Uridine phosphorylase minibinder: interface swaps, trial by trial

The target is uridine phosphorylase from Hyphomicrobiales.

Target sequence: MLLPGDPDRVPLLAKMMDHVADFGRRREFSIVTGTYHGRPLTLCSSGIGGPSTEIALVELARLGVRRVIRIGGMSALVRDIEPGSYLCVTKALGATAVATLYGNPAIAAPGMADALSDAAATLGMPARRGPVASTDSYYFGQDRPVAGDRTTGGGEQLCRFRDQGALGVEMETETVLAVSARLGLSAGALLGAHGNRVTDAWLDEYEATQRNLLPIAGLALHNLDRKDPS

Starting minibinder: MTDKEAFEASQAIAEEGIVYARELKKKTGNRAAIRDEIRRVLREKIAKLLRDNGISSLDLDELVATALIHVMPLTANLEYMGDDKLRRR

In silico complex, binder last:
Amino acid sequence: MLLPGDPDRVPLLAKMMDHVADFGRRREFSIVTGTYHGRPLTLCSSGIGGPSTEIALVELARLGVRRVIRIGGMSALVRDIEPGSYLCVTKALGATAVATLYGNPAIAAPGMADALSDAAATLGMPARRGPVASTDSYYFGQDRPVAGDRTTGGGEQLCRFRDQGALGVEMETETVLAVSARLGLSAGALLGAHGNRVTDAWLDEYEATQRNLLPIAGLALHNLDRKDPS
Amino acid sequence: MTDKEAFEASQAIAEEGIVYARELKKKTGNRAAIRDEIRRVLREKIAKLLRDNGISSLDLDELVATALIHVMPLTANLEYMGDDKLRRR
Repeated sequence: MLLPGDPDRVPLLAKMMDHVADFGRRREFSIVTGTYHGRPLTLCSSGIGGPSTEIALVELARLGVRRVIRIGGMSALVRDIEPGSYLCVTKALGATAVATLYGNPAIAAPGMADALSDAAATLGMPARRGPVASTDSYYFGQDRPVAGDRTTGGGEQLCRFRDQGALGVEMETETVLAVSARLGLSAGALLGAHGNRVTDAWLDEYEATQRNLLPIAGLALHNLDRKDPS
Repeated sequence: MTDKEAFEASQAIAEEGIVYARELKKKTGNRAAIRDEIRRVLREKIAKLLRDNGISSLDLDELVATALIHVMPLTANLEYMGDDKLRRR
């Protein structure tokens, strides 16, 4: 299945699918089922942050979901990642609260990052492999001061993430990977760069970058099934 | 039978699962017990569908999860909110 953050993305992405059944929305959770290129595909939104994402994952696992790819956005932390390009996540950093409670390594499933990268390349959407950092705070935790603060300490945190090899920052991937590992799910993440924190470049419009997440992840899932037929 | 036709047939099995889940709900309020019994029945019927038609290209676990979502979608059966509803017709 694919796990966007934003529930409004679920019906928009479903327009690229066939045999769509739309189960509507409850709070931040929107869910559809259908097919993509003749294969079953479910979309469900996670909401923002670790707590909402944990609820989605636990309840989806109880429904028998076995494989989850987060599809979402990030800010790039390295100069050479252009806005509108993609990150195929190998692991997540950040010590976010929910992930820390679970205590599992936040590592993508074997072959997941390679399948995502190969799919992106096949579709002419080159992507980089590497770690992502997750934070519980969009503002202080990502060096965005509030209430007249001049500094947050977040700039030092972003530097530490980059020194540890993180290529981007967002708010859910560490929880996706850590909770999924506890539940015995196969998990990964594919992230579109909406902006770059080094160059201050950003996209005026994210829609095309967000739409392309479905074709990339869908092809990656197809190729993973072909390599591991059951 | 094509993979498309097999998926459509598994959705018809999911619709039968909704009817059966309603009968179970008359007997118990135990959400986990209803879910586990419906999953068992859906798995049995979908596994037979795939065997009888020689379908090896579709994942049984994925089809069963998709069918169970049709019976008990998160938007009507979200445990943390105390929801215990089945899909409405």

Everything below, the structures as much as the rankings, comes out of computer models, and no swap here has been checked at the bench.

1. The first trial makes two swaps together, R35Q and Y80S. In the starting design, binder R35 sits on helix 2, where its side chain hydrogen-bonds to the backbone of target R62 and also packs against that residue. Binder Y80 is in the loop after helix 3. It packs on target R27 and I55, and its backbone hydrogen-bonds to target E59. With both changed, computed binding goes down, so the starting design remains the working design. The model gives no reliable placement for either new side chain, so there are no new contacts to read. Both replacements are smaller than the originals, and lost contact area may be part of the cost, but the trial can't divide the blame between them.

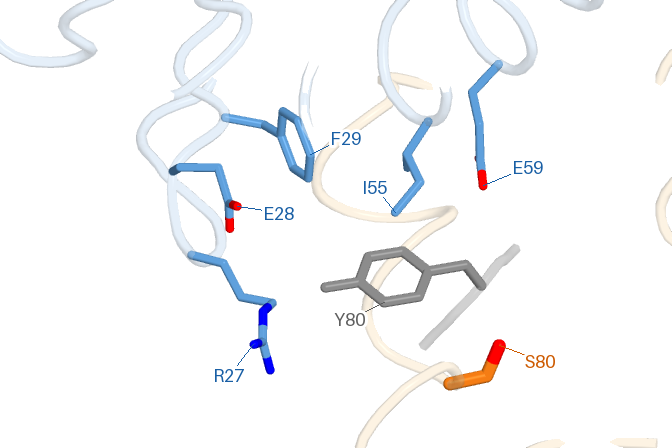
Y80S, with the old side chain in gray, the new one in orange, and target residues R27, E28, F29, I55 and E59 in blue; the variant is laid onto the earlier design's pose. Throughout, dashed lines are the polar contacts of just the one model drawn; some don't hold up in repeat predictions, and the text doesn't count them.

2. Next is L78D, in the same loop. Binder L78 packs on target F29 and E59, one aromatic neighbor and one acidic one. Computed binding goes down sharply, and the working design is unchanged. Again the variant has no pose worth trusting, so the reason has to come from the old contacts: an acidic side chain probably suits this spot badly, since it would give up a greasy contact and bring negative charge toward target E59.

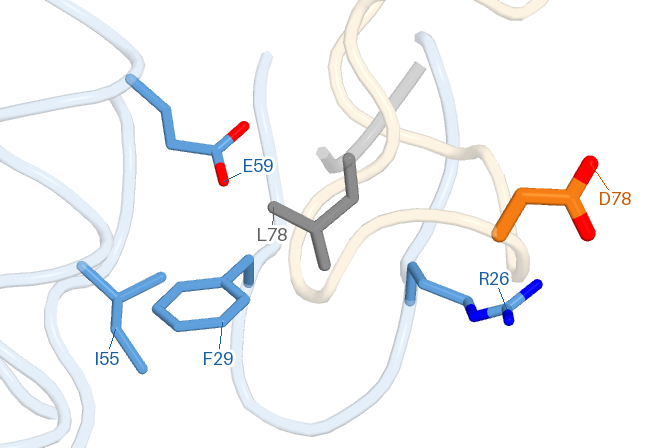
L78D laid onto the earlier design's pose, with target residues R26, F29, I55 and E59.

3. This trial is P73F, on helix 3. Binder P73 packs on target F23 and nothing else. Computed binding goes up by a large margin, and P73F is carried forward in the working design. F73 keeps the contact with target F23 and adds R26 and I31. Elsewhere, the side chain of binder Q11 now hydrogen-bonds to the backbone of target H19, binder R35 packs on target L63, and binder I69 trades target I31 for T42. Binder H70 loses its hydrogen bond and its packing with target T33. The likely reason for the gain is size and aromaticity: a large flat ring covers more of this mostly greasy patch than proline can.

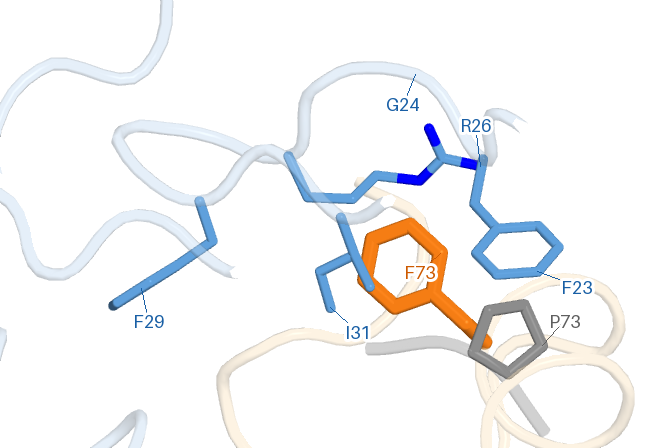
P73F, with target residues F23, G24, R26, F29 and I31.

4. Two swaps come together here, L74K and A76W. In the working design, binder L74, near the end of helix 3, packs on target F23. Binder A76, just past it in the loop, has no steady contact with the target. Computed binding goes up again, plainly but less dramatically than in the previous trial, and both swaps join the working design. K74 now only grazes target F23, while W76 packs on target R26. Binder F73 also reaches target L60 and L63, and binder M81 picks up L60 while dropping I31. Binder R35 no longer packs on target R62. The new tryptophan contact is the more obvious candidate for the gain, but the two swaps were never tried apart, so that stays a guess.

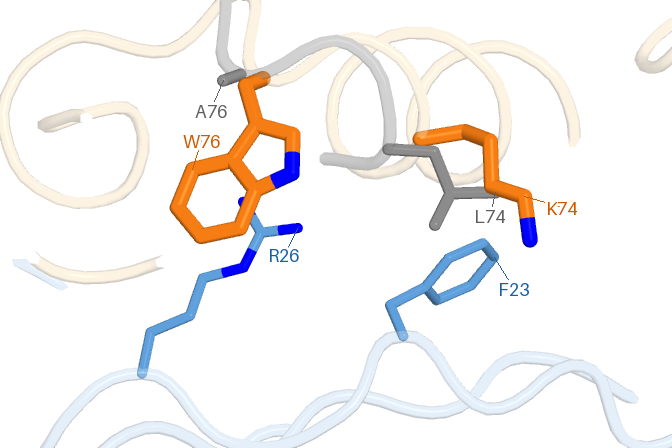
L74K and A76W, with target residues F23 and R26.

5. The swap is M81K, in the loop. Binder M81 is well connected: its side chain packs on target F29, I55, A56 and L60, and its backbone hydrogen-bonds to target R26 and E59. Computed binding goes down sharply, and the working design stays put. All of those contacts disappear from the model, and K81 ends up near target R27, positive beside positive. Binder F73 also loses its packing on target L60 and its backbone hydrogen bond to target R26. A charged side chain is probably a poor match for a pocket lined largely by greasy residues.

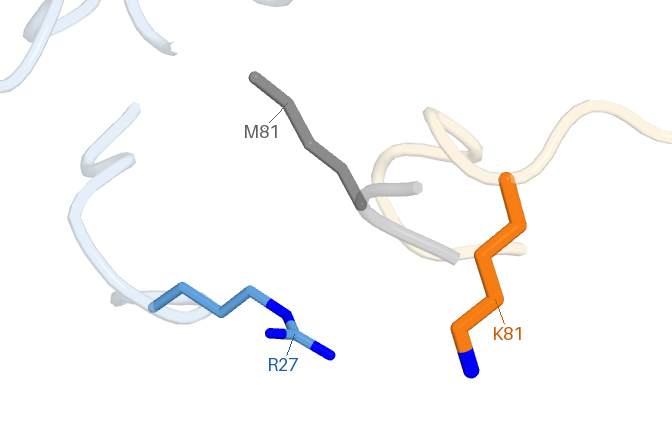
M81K, with the old binder laid onto the new pose and target residue R27.

6. R39M is on helix 2. The side chain of binder R39 hydrogen-bonds to the backbone of target R62. Computed binding goes down, and the working design keeps its arginine. M39 makes only slight contact with target R62, L63 and G64. Binder R35 regains packing on target R62, but Q11 loses its bond to H19, F73 loses L60 and L78 loses L63. Methionine's side chain can't replace the polar bond that arginine makes, which probably explains at least part of the drop.

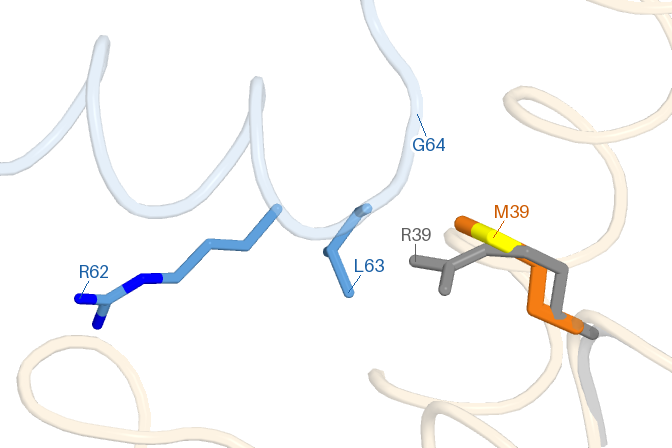
R39M, with target residues R62, L63 and G64.

7. L58K and A67W are swapped together. Binder L58, in the loop before helix 3, touches target G38 and P40 only lightly. Binder A67, on helix 3, has no steady contact. Computed binding goes down, and neither swap is kept. W67 does find contacts, packing on target A21 and T33, and binder D59 forms a salt bridge with target R39. However, K58 sits near that same target R39, and binder I69 exchanges target T33 and T42 for I31. Like charges at position 58 may hurt, though this pair alone can't say which swap costs more.

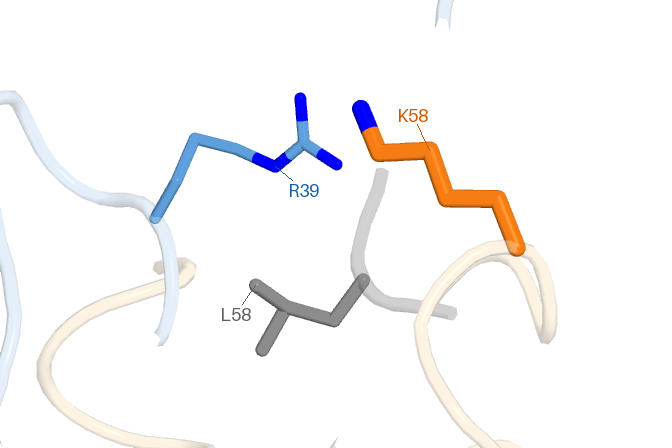
L58K, with the old binder laid onto the new pose and target residue R39.

8. The swap is E62H, on helix 3. Binder E62 sits close to target D225, negative near negative, which looks like a flaw. Computed binding nevertheless goes down sharply, and E62 stays in the working design. H62 packs on target P40, binder M81 loses target L60, and binder E79 comes near target E59, another pair of like charges. These shifts don't clearly account for so large a drop. An apparent charge clash isn't proof that a residue is dispensable.

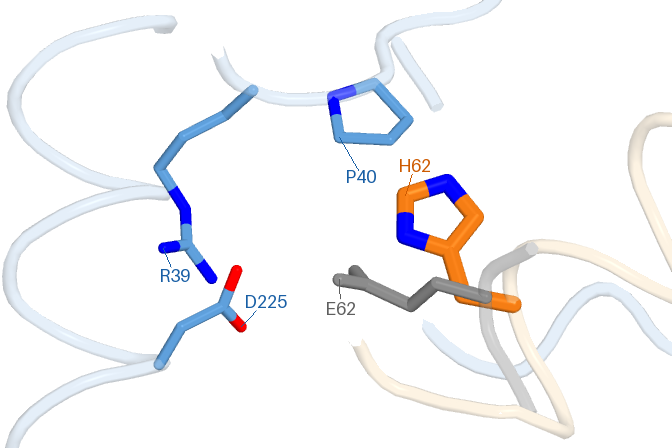
E62H, with target residues R39, P40 and D225.

9. H70M is also on helix 3. Binder H70 packs on target F23. Computed binding hardly moves, so the working design is left as it is. M70 packs on the same phenylalanine. Binder E62 gains packing on target P40 and I69 gains F23, while Q11 loses its hydrogen bond to H19. Both side chains can cover an aromatic ring, which fits the near tie.

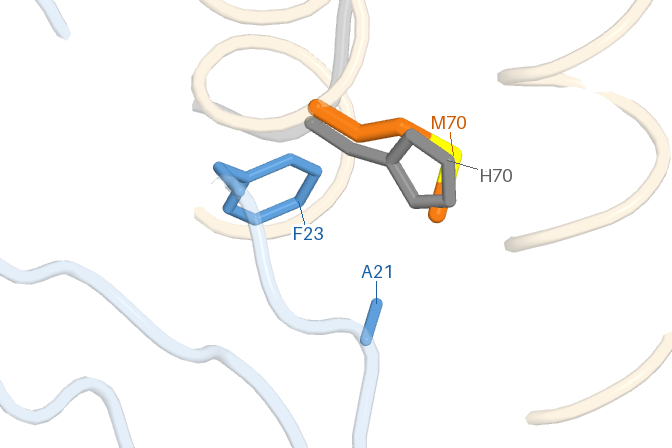
H70M, with target residues A21 and F23.

10. H70M returns, now paired with D59Y. Binder D59, in the loop before helix 3, has no steady contact in the working design, and H70 packs on target F23 as before. Computed binding goes down, and neither swap is adopted. Y59 packs on target R39, P40 and D225, and M70 again holds F23. Other contacts shuffle: binder L58 reaches target P229, while F73 loses L60 and L78 loses L63. Since H70M alone is nearly neutral, D59Y is the likelier source of the loss. More contact at position 59 doesn't bring stronger predicted binding.

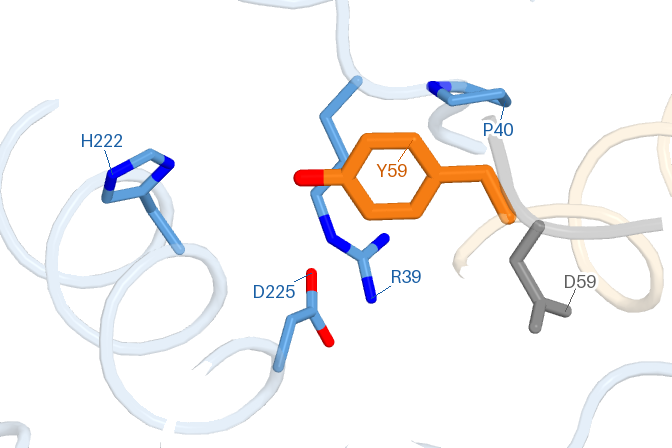
D59Y, with target residues R39, P40, H222 and D225.

11. This time H70M is paired with L58K. The starting contacts are familiar: binder L58 lightly touches target G38 and P40, and H70 packs on F23. Computed binding goes down, and the working design holds. K58 has no steady contact at all, M70 stays on target F23, and binder M81 loses I55. With H70M close to neutral by itself, suspicion falls on L58K, which was also present in the losing pair with A67W. Lysine probably gives up what little greasy contact leucine had here.

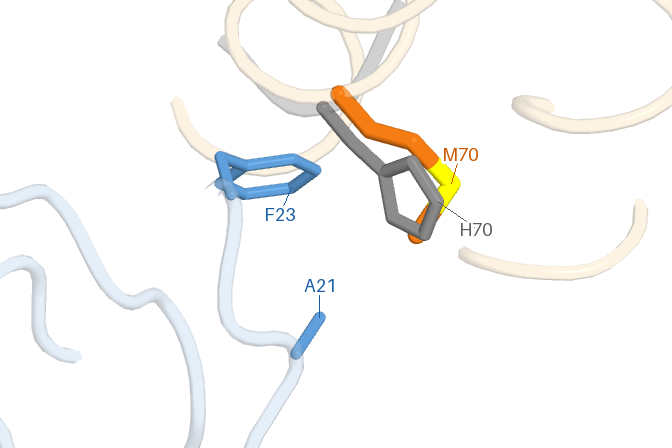
H70M, from the trial that pairs it with L58K, with target residues A21 and F23.

12. R39F revisits helix 2, where the side chain of binder R39 hydrogen-bonds to the backbone of target R62. Computed binding goes down, and the arginine remains. F39 packs on target G64, but the hydrogen bond is gone, and binder F73 loses both L60 and L63. Methionine and phenylalanine both fail to hold the level here, which fits the idea that this position needs a polar partner more than a greasy one.

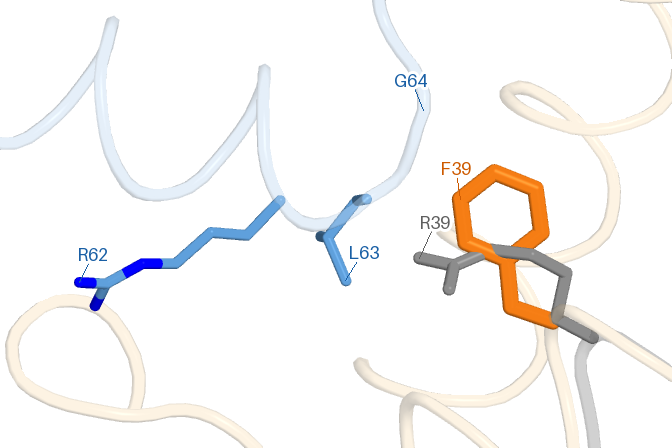
R39F, with target residues R62, L63 and G64.

13. E62W puts a large aromatic where binder E62 sits near target D225. Computed binding goes down sharply, and the working design is unchanged. W62 packs on target P40 and L41, yet binder F7 loses H19 and I69 loses T42. As with histidine, new packing at this position comes with a large predicted loss, and the contacts don't fully explain why.

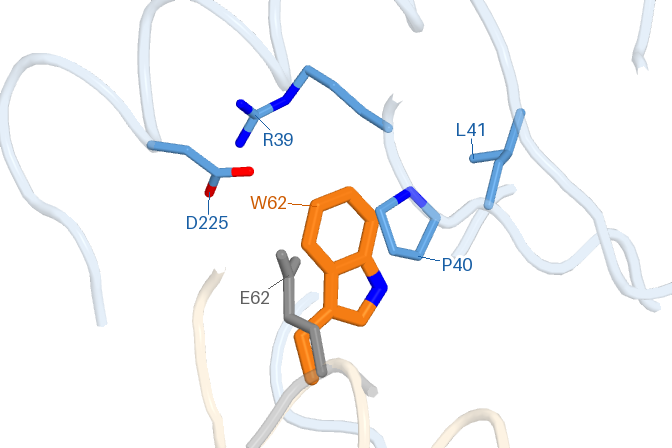
E62W, with target residues R39, P40, L41 and D225.

14. K4R is on helix 1, where binder K4 packs on target H19. Computed binding stays about level, and the working design keeps lysine. R4 packs on the same histidine. The swap preserves the positive charge and a long side chain, so a near tie makes sense.

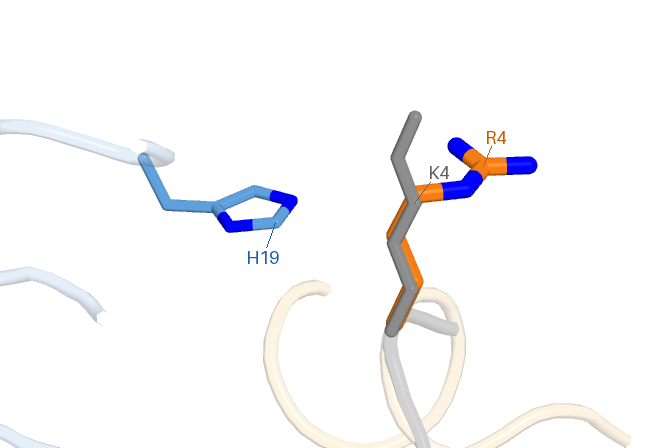
K4R, with target residue H19.

15. E8L is one turn further along helix 1. Binder E8 packs on target H19 and hydrogen-bonds to it. Computed binding is again roughly unchanged, and E8 stays. L8 keeps the packing but can't make the hydrogen bond, so that bond probably contributes little to the prediction.

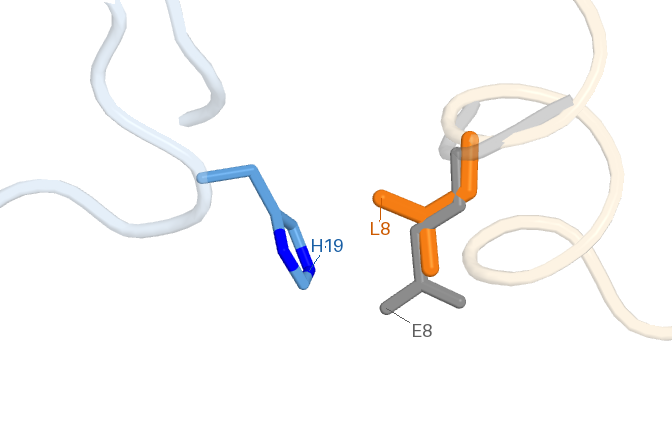
E8L, with target residue H19.

The best design overall is therefore the starting binder with P73F, L74K and A76W, and its computed binding is far above the start.

Final design: MTDKEAFEASQAIAEEGIVYARELKKKTGNRAAIRDEIRRVLREKIAKLLRDNGISSLDLDELVATALIHVMFKTWNLEYMGDDKLRRR

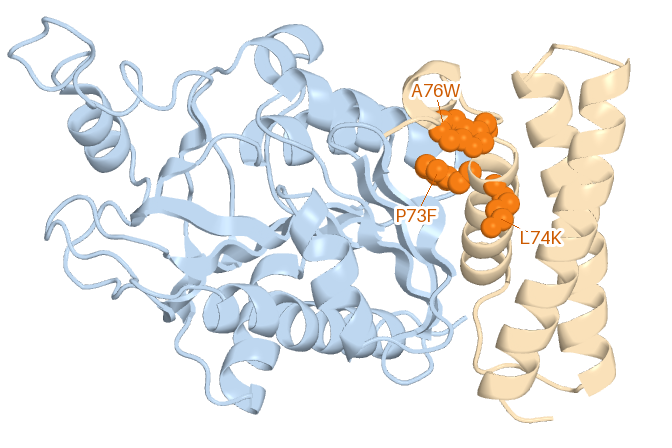
The whole final complex, with the target in pale blue, the binder in pale orange, and the side chains that differ from the start as orange spheres.

What does this target want from a binder? The predictions favor a large aromatic at position 73, set against target F23, R26, I31, L60 and L63. Close by, K74 with W76 is favored as a pair, though their separate shares are unknown. Positions 78 and 81 look best with greasy side chains, and the charged replacements tried there cost a lot. Position 39 favors arginine, whose side chain bonds to the backbone of target R62. Position 62 favors glutamate over histidine or tryptophan, for reasons the contacts leave open. Leucine at 58 and aspartate at 59 also look worth keeping, with some doubt because their replacements were only tried in pairs. The same caution covers R35 and Y80, which were changed together. Positions 4, 8 and 70 tolerate the single swaps tried, so they offer freedom but no predicted gain so far. Above all, avoid putting charge into the greasy contacts around target F29 and I55, and don't count a new contact as an improvement by itself.